Interviewer: What surface does this nanobody cover on its target, a phosphopantetheine-binding protein from Streptomyces?

The target sequence is: MTALVKEISELWGEYLDGCEVGADDDFFALGGNSLIGIRIIDRVTRDYGVELSVRDFYLAQTPARVAELIEQGRAQR

The starting nanobody is: QVQLVESGGGLVQAGGSLRLSCAASGSIFDILEMGWYRQAPGKQRELVAAIYLGGTINYADSVKGRFTISRDNAKNTVYLQMNSLKPGDTAVYYCNLVELVGDLLRIYWGQGTQVTVSS

Folding the sequences together gives this model.
């Protein structure tokens, strides 16, 4: 698990009542929703400088996949 | 705009079953989620079940194993099969749809359908 995946997993835990979040845990299965999702997207923009689309976030579902999107966004700068 | 029309509510004895339907119509773009919430008098509205973009389904703990949500994408319709109903399931059930239009979320609710479970 990369450092970024671990950071994203911890970020999700902050917004999901402090639950422990694994790299492959589904945001929505853990109780996430659209409003929490938008807050996470905004936080990712602030912390990593990458704007995730809402649609891509919904399709990614897991910290590992979100981290991949962030790395792709950084690489395309 | 999206309109949501619920049906299938009613009165049923404990242990019985009901199937709720919710049809979405109008100008629909990217649907991010569809689902069901319920609200009993004097209580906060709570999630019952939802289907999210990508296929994940989430159920409230109180209904797991008894309720099943499903979706017919061709009809933009979501269903809630409710089995083994209990008096505690009595509530107004609301259909919910969240869509993405450009960068904006649009959240829609139906008018609600009453479900009453008698002991």
């Amino acid at each position: 698990m990369t450092a970024l995946v671990k950071e994203i997993s911890e970020l999700w835990g902050e917004y999901l009542d402090g639950c422990e979040v694994g790299a492959d845990d589904d945001f929505f299965a853990l109780g996430g929703n659209s409003l929490i999702g938008i807050r996470i997207i905004d936080r990712v923009t602030r912390d990593y400088g990458v704007e995730l689309s809402v649609r891509d976030f919904y399709l990614a579902q897991t910290p590992a996949r979100v981290a991949e999107l962030i790395e792709q966004g950084r690489a395309q700068r | 705009q999206v309109q949501l029309v619920e049906s299938g509510g009613g009165l049923v004895q404990a242990g019985g079953s009901l199937r709720l339907s919710c049809a979405a119509s109008g100008s629909i773009f990217d649907i991010l989620e569809m689902g069901w919430y319920r609200q009993a008098p004097g209580k906060q509205r709570e999630l019952v079940a939802a289907i999210y973009l990508g296929g994940t389904i989430n159920y409230a703990d109180s209904v797991k194993g008894r309720f099943t949500i499903s979706r017919d994408n061709a009809k933009n319709t979501v269903y809630l099969q409710m089995n083994s109903l209990k008096p505690g399931d009595t509530a107004v059930y609301y259909c919910n749809l969240v869509e993405l239009v450009g960068d904006l979320l649009r959240i829609y609710w139906g008018q609600g359908t009453q479900v009453t479970v008698s002991s």

Designer: It covers a patch of helices and loops. The target's Phe28, Ile38, Val54, Tyr58 and Leu59 offer hydrophobic surface, while its Asp26, Ser34, Arg55 and Gln61 supply polar groups. All three of the nanobody's binding loops, CDR1 to CDR3, reach it. Numbering is sequential along each chain, not an antibody scheme. Every structure and binding effect here comes from computation rather than measurement.

Interviewer: The first step is Glu33Tyr, in CDR1. What happens?

Designer: Predicted binding is sharply reduced. The binder's glutamate only grazes the target's Ser34 and Tyr58, yet with tyrosine no reliable binding pose emerges. There may be too little room for a ring. The starting design remains the current lead.

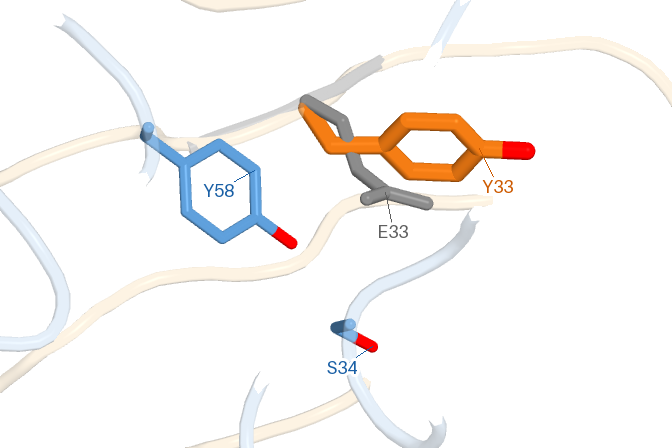
Glu33Tyr laid onto the earlier pose near target Ser34 and Tyr58, with the old side chain gray, the new one orange and target residues blue. Each close-up shows one of several predicted models, with close polar atoms joined by dashes; the text follows the consensus of the predictions, so the two can differ.

Interviewer: What about Asn58Lys+Glu99Asp, in CDR2 and CDR3?

Designer: The pair is expected to help, and becomes the current lead. Asparagine hydrogen-bonds to the backbone of target Phe28, whereas lysine bonds to that of Ala29. The binder's Gly54 also gains a backbone hydrogen bond to target Gln61. Neither acid at binder position 99 makes steady contact, and this step cannot apportion the credit.

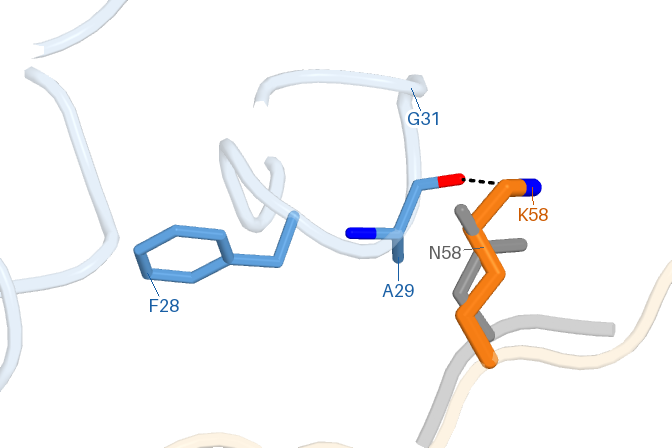
Asn58Lys with target Phe28, Ala29 and Gly31.

Interviewer: And Asp30Glu, in CDR1?

Designer: Predicted binding is essentially unchanged. Both acids form a salt bridge with target Arg55. Glutamate also rests against that arginine, while the binder's Leu53 stops doing so, and its Glu33 gains a hydrogen bond to the target's Ser34 backbone. The shared charge probably matters more than length. Asp30 stays.

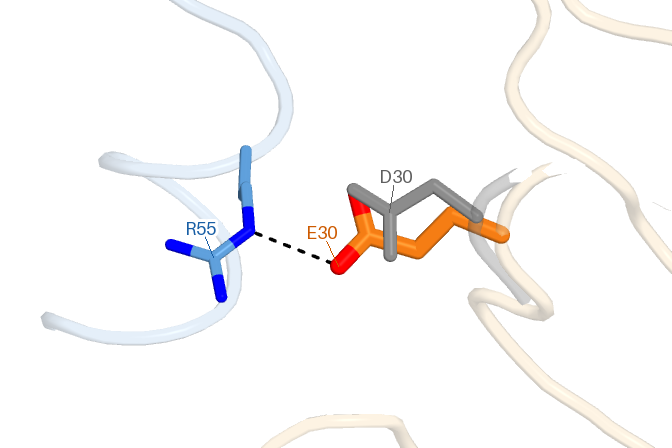
Asp30Glu beside target Arg55.

Interviewer: How does Leu53Arg fare, in CDR2?

Designer: It is expected to hurt, so leucine stays. Leucine nestles against the target's Arg55, Tyr58 and Leu59. With arginine the nanobody sits differently, and the new residue touches target Ile38 and Val54, forms a salt bridge with Asp42 and makes a backbone hydrogen bond to Glu51. A positive charge may be unwelcome in the original spot beside Arg55.

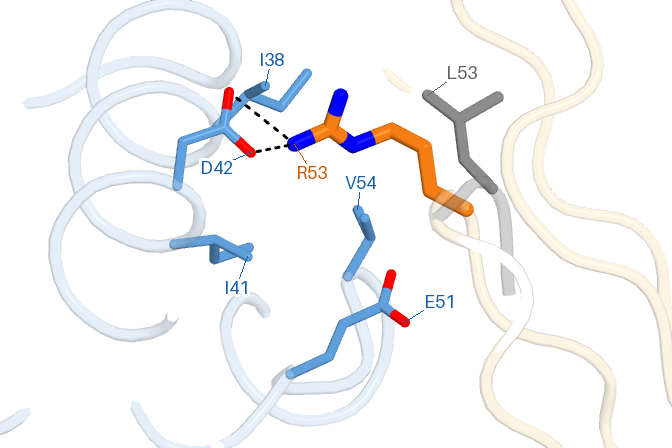
Leu53Arg with the old binder laid onto the new pose, near target Ile38, Asp42, Glu51 and Val54.

Interviewer: Staying in CDR2, what does Thr56Lys do?

Designer: The predicted effect is strongly negative. Threonine hydrogen-bonds to the target's Asp26 and Gln61 and lies against Asp26 and Phe28. The lysine variant has no dependable pose and is dropped. Despite the attractive acid nearby, a long side chain presumably cannot fit where a short hydroxyl-bearing one does.

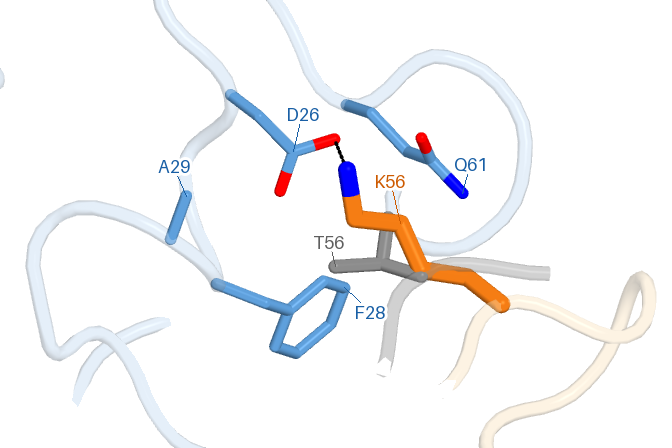
Thr56Lys among target Asp26, Phe28, Ala29 and Gln61.

Interviewer: What if Lys58Asn restores the original residue there?

Designer: Predicted binding stays about level, and the current lead keeps lysine. The hydrogen bond returns from the target's Ala29 backbone to that of Phe28, and binder Glu33 gains one to target Ser34. Either residue seems to serve. That hints that Asp99 contributed to the earlier gain, though no contact shows how.

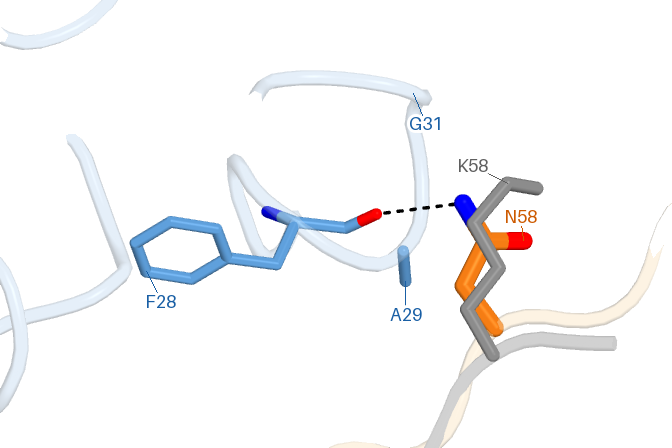
Lys58Asn near target Phe28, Ala29 and Gly31.

Interviewer: Next comes Tyr52Ile+Lys58Asp, both in CDR2.

Designer: Together they are expected to hurt badly, and neither is kept. Tyrosine's contact with target Phe28 and lysine's bond to the Ala29 backbone give way to no credible pose. Isoleucine lacks a ring, and aspartate cannot normally donate a side-chain hydrogen bond, so either could be responsible.

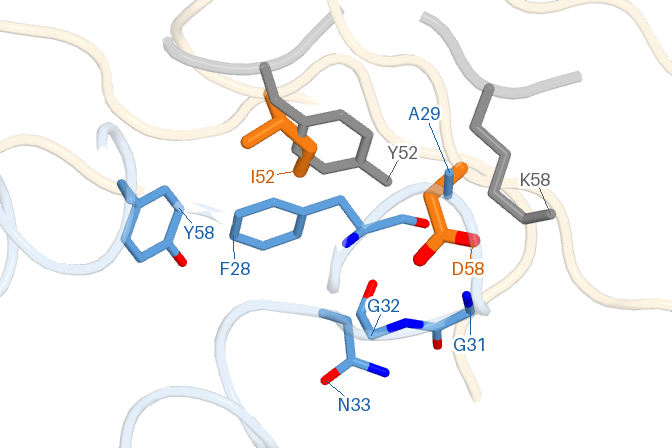
Tyr52Ile+Lys58Asp near target Phe28, Ala29, Gly31 and Tyr58.

Interviewer: And Tyr52Thr+Leu100Phe, spanning CDR2 and CDR3?

Designer: Predicted binding is greatly reduced. In the current lead, Tyr52 meets target Phe28, and Leu100 leans on target Val54 and Arg55. Shrinking one while enlarging the other leaves the nanobody without a settled position. The two effects cannot be separated, and both mutations are discarded.

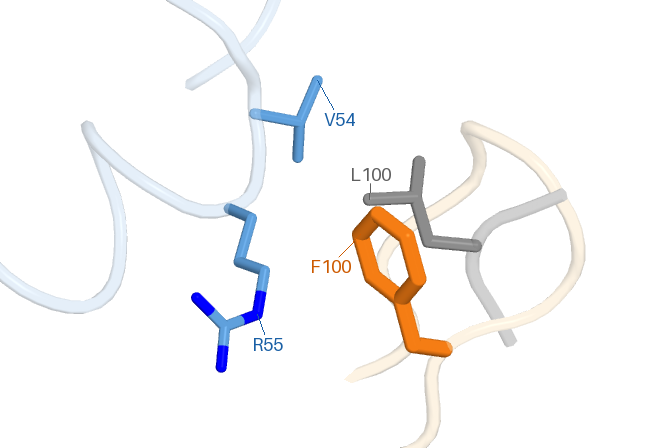
Leu100Phe beside target Val54 and Arg55.

Interviewer: What does Leu105Ile do in CDR3?

Designer: Predicted binding is improved, making this the current lead. Leucine lies against the target's Ser34 and Ile38, while isoleucine lies against Ile38 and Val54. The two are the same size, but branching nearer the backbone may fit this hydrophobic patch better.

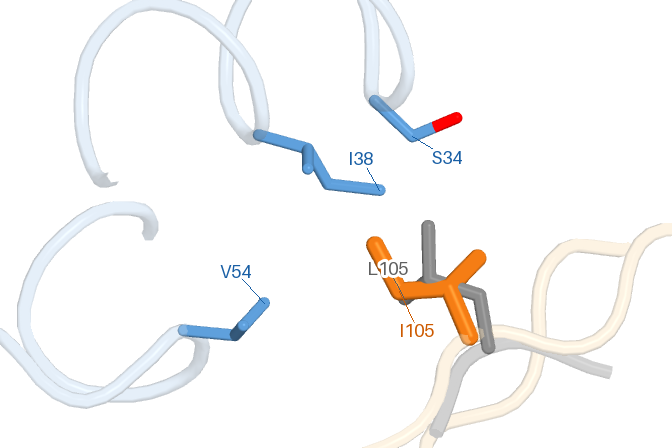
Leu105Ile with target Ser34, Ile38 and Val54.

Interviewer: And Asp103Gln, in the same loop?

Designer: The predicted effect is positive, and the mutation joins the current lead. Aspartate has no lasting contact. Glutamine reaches target Ser53 and hydrogen-bonds to the Val54 backbone, plausibly thanks to its longer, neutral side chain. The binder's Glu33 also gains a hydrogen bond to the target's Ser34 backbone and settles against its Tyr58.

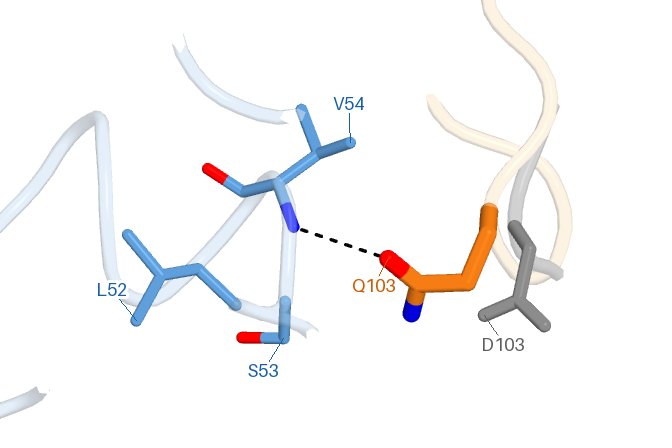
Asp103Gln near target Leu52, Ser53 and Val54.

Interviewer: How about Thr56Tyr+Ile105Ser?

Designer: This pair is expected to hurt severely and is left behind. In the current lead, Thr56 bonds to target Asp26 and Gln61, and Ile105 now sits against target Ser34 and Ile38. The variant yields no trustworthy pose. Crowding at the first position, lost hydrophobic surface at the second, or both could explain it.

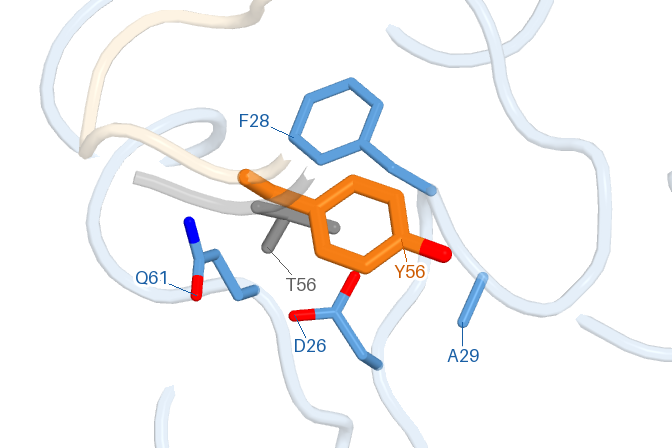
Thr56Tyr among target Asp26, Phe28, Ala29 and Gln61.

Interviewer: What happens with Gly54Gln+Thr56Ser, in CDR2?

Designer: Predicted binding drops steeply, so neither carries forward. Glutamine touches target Leu59 and Gln61 but loses glycine's backbone bond to Gln61. Serine keeps threonine's hydrogen bonds, yet no longer fits snugly against target Asp26, Phe28 and Ala29. Binder Glu33 loses its Ser34 and Tyr58 contacts too. Threonine's methyl group or glycine's flexibility may matter, but neither is isolated.

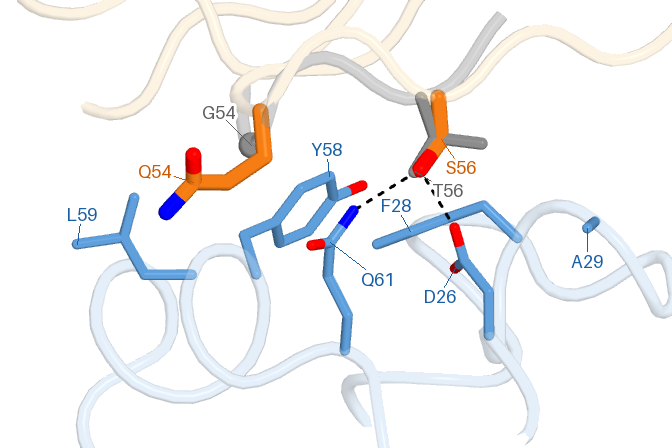
Gly54Gln+Thr56Ser near target Asp26, Phe28, Ala29, Leu59 and Gln61.

Interviewer: And Tyr52Met by itself?

Designer: The predicted effect is heavily negative, and tyrosine stays. Methionine still touches target Phe28, which binder Lys58 now meets as well. However, the binder loses Gly54's bond to Gln61 and Glu33's contacts with Ser34 and Tyr58. A rigid ring may hold the surrounding interface in place better than a flexible chain.

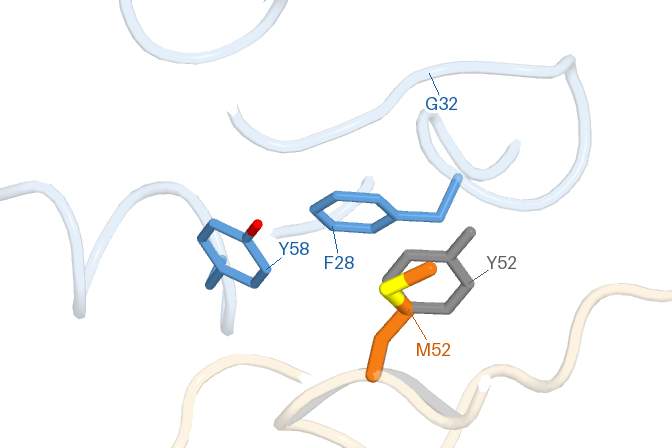
Tyr52Met with target Phe28, Gly32 and Tyr58.

Interviewer: What about Tyr52Ser?

Designer: It too is expected to hurt greatly, and is set aside. Where tyrosine rests on target Phe28, serine gives no convincing pose. A hydroxyl alone is apparently insufficient, consistent with every variant that removes this ring.

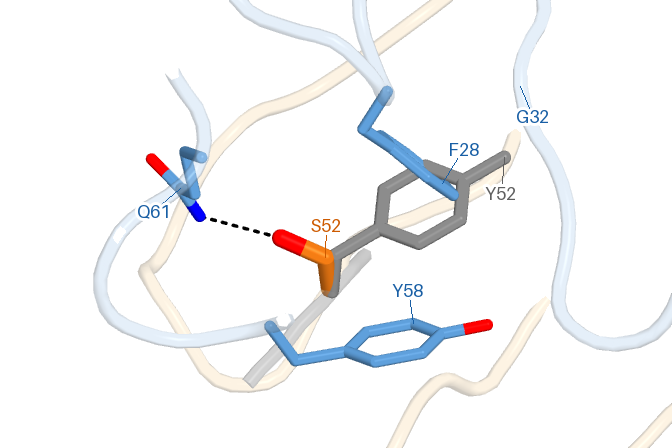
Tyr52Ser near target Phe28, Gly32, Tyr58 and Gln61.

Interviewer: How does Leu32Val+Leu53Phe fare, in CDR1 and CDR2?

Designer: Predicted binding is much reduced, so both leucines remain. Each touches target Tyr58, with Leu53 also covering Arg55 and Leu59, but the variant cannot be placed with confidence. Both replacements are hydrophobic, suggesting that shape matters at one or both positions.

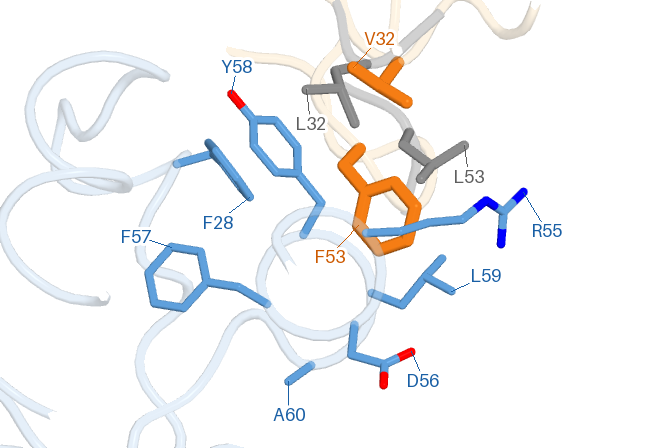
Leu32Val+Leu53Phe laid onto the earlier pose, near target Arg55, Tyr58 and Leu59.

Interviewer: And Leu100Tyr, in CDR3?

Designer: The predicted effect is large and negative. Leucine meets target Val54 and Arg55, whereas tyrosine retains only Val54. Binder Glu33 loses its Ser34 and Tyr58 contacts, and binder Lys58 no longer lies against Ala29. The bulkier ring may nudge the whole nanobody out of position. Leucine stays.

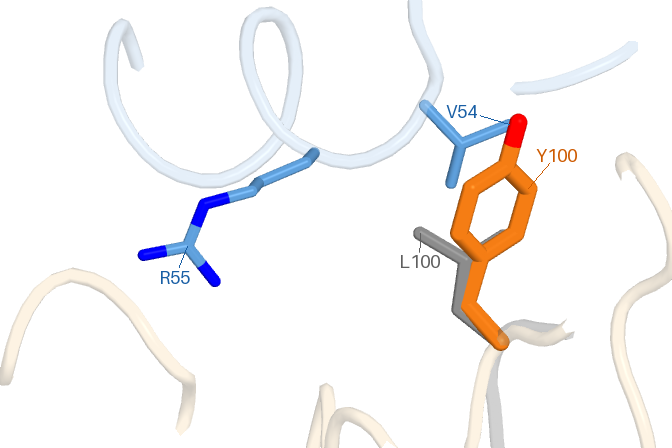
Leu100Tyr beside target Val54 and Arg55.

Interviewer: What does Ile105Ser do alone?

Designer: It is expected to hurt considerably, so isoleucine is retained. Serine only brushes target Ser34 and Ile38, which isoleucine covers, and the same Glu33 contacts disappear. Hydrophobic bulk seems necessary here. This could account for the earlier result with Thr56Tyr, leaving that tyrosine's own effect unknown.

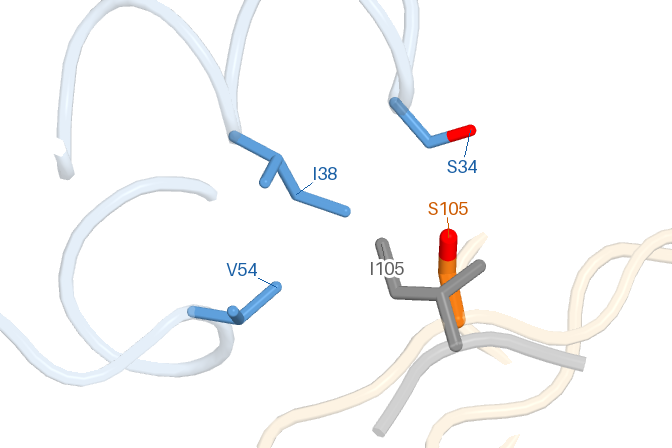
Ile105Ser with target Ser34, Ile38 and Val54.

Interviewer: And Lys58His, in CDR2?

Designer: Predicted binding is reduced, and lysine stays. In the current lead it bonds to the target's Ala29 backbone and lies along Ala29 and Gly31. Histidine merely skims that area, and binder Glu33 stops resting on target Tyr58. The ring may be unable to reach the backbone as lysine and asparagine do.

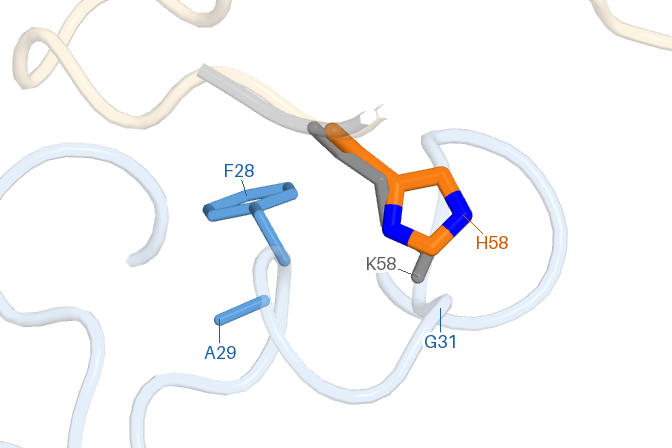
Lys58His near target Phe28, Ala29 and Gly31.

Interviewer: Which design comes out best overall?

Designer: The one carrying Asn58Lys+Glu99Asp+Asp103Gln+Leu105Ile. Its predicted binding is greatly improved over the start, although the modelled interface is only moderately certain.

Its sequence is: QVQLVESGGGLVQAGGSLRLSCAASGSIFDILEMGWYRQAPGKQRELVAAIYLGGTIKYADSVKGRFTISRDNAKNTVYLQMNSLKPGDTAVYYCNLVDLVGQLIRIYWGQGTQVTVSS

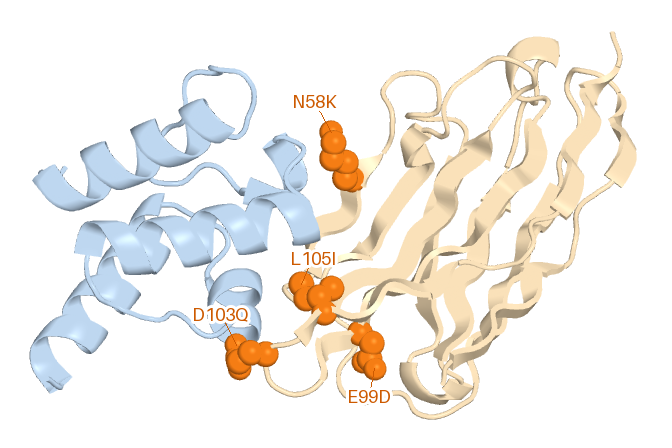
The whole final complex, with the target pale blue, the binder pale orange and side chains that differ from the start as orange spheres.

Interviewer: So what does this target want from a binder?

Designer: The predictions favor closely fitted hydrophobic side chains: the binder's Tyr52 against target Phe28, Leu32 and Leu53 around target Tyr58, Leu100 at target Val54 and Arg55, and Ile105 against target Ile38.

Around these, they favor well-placed polar groups. Binder position 30 takes either acid opposite target Arg55. Thr56 links the target's Asp26 and Gln61, with binder Gly54 also bonding to Gln61. Lysine or asparagine at binder position 58, and glutamine at 103, reach the target's backbone, while binder Glu33 engages target Ser34 and Tyr58.

On the binder, they argue against removing the ring at 52, adding tyrosine at 33 or 100, placing long positive side chains at 53 or 56, using histidine at 58, or shrinking 105 to serine.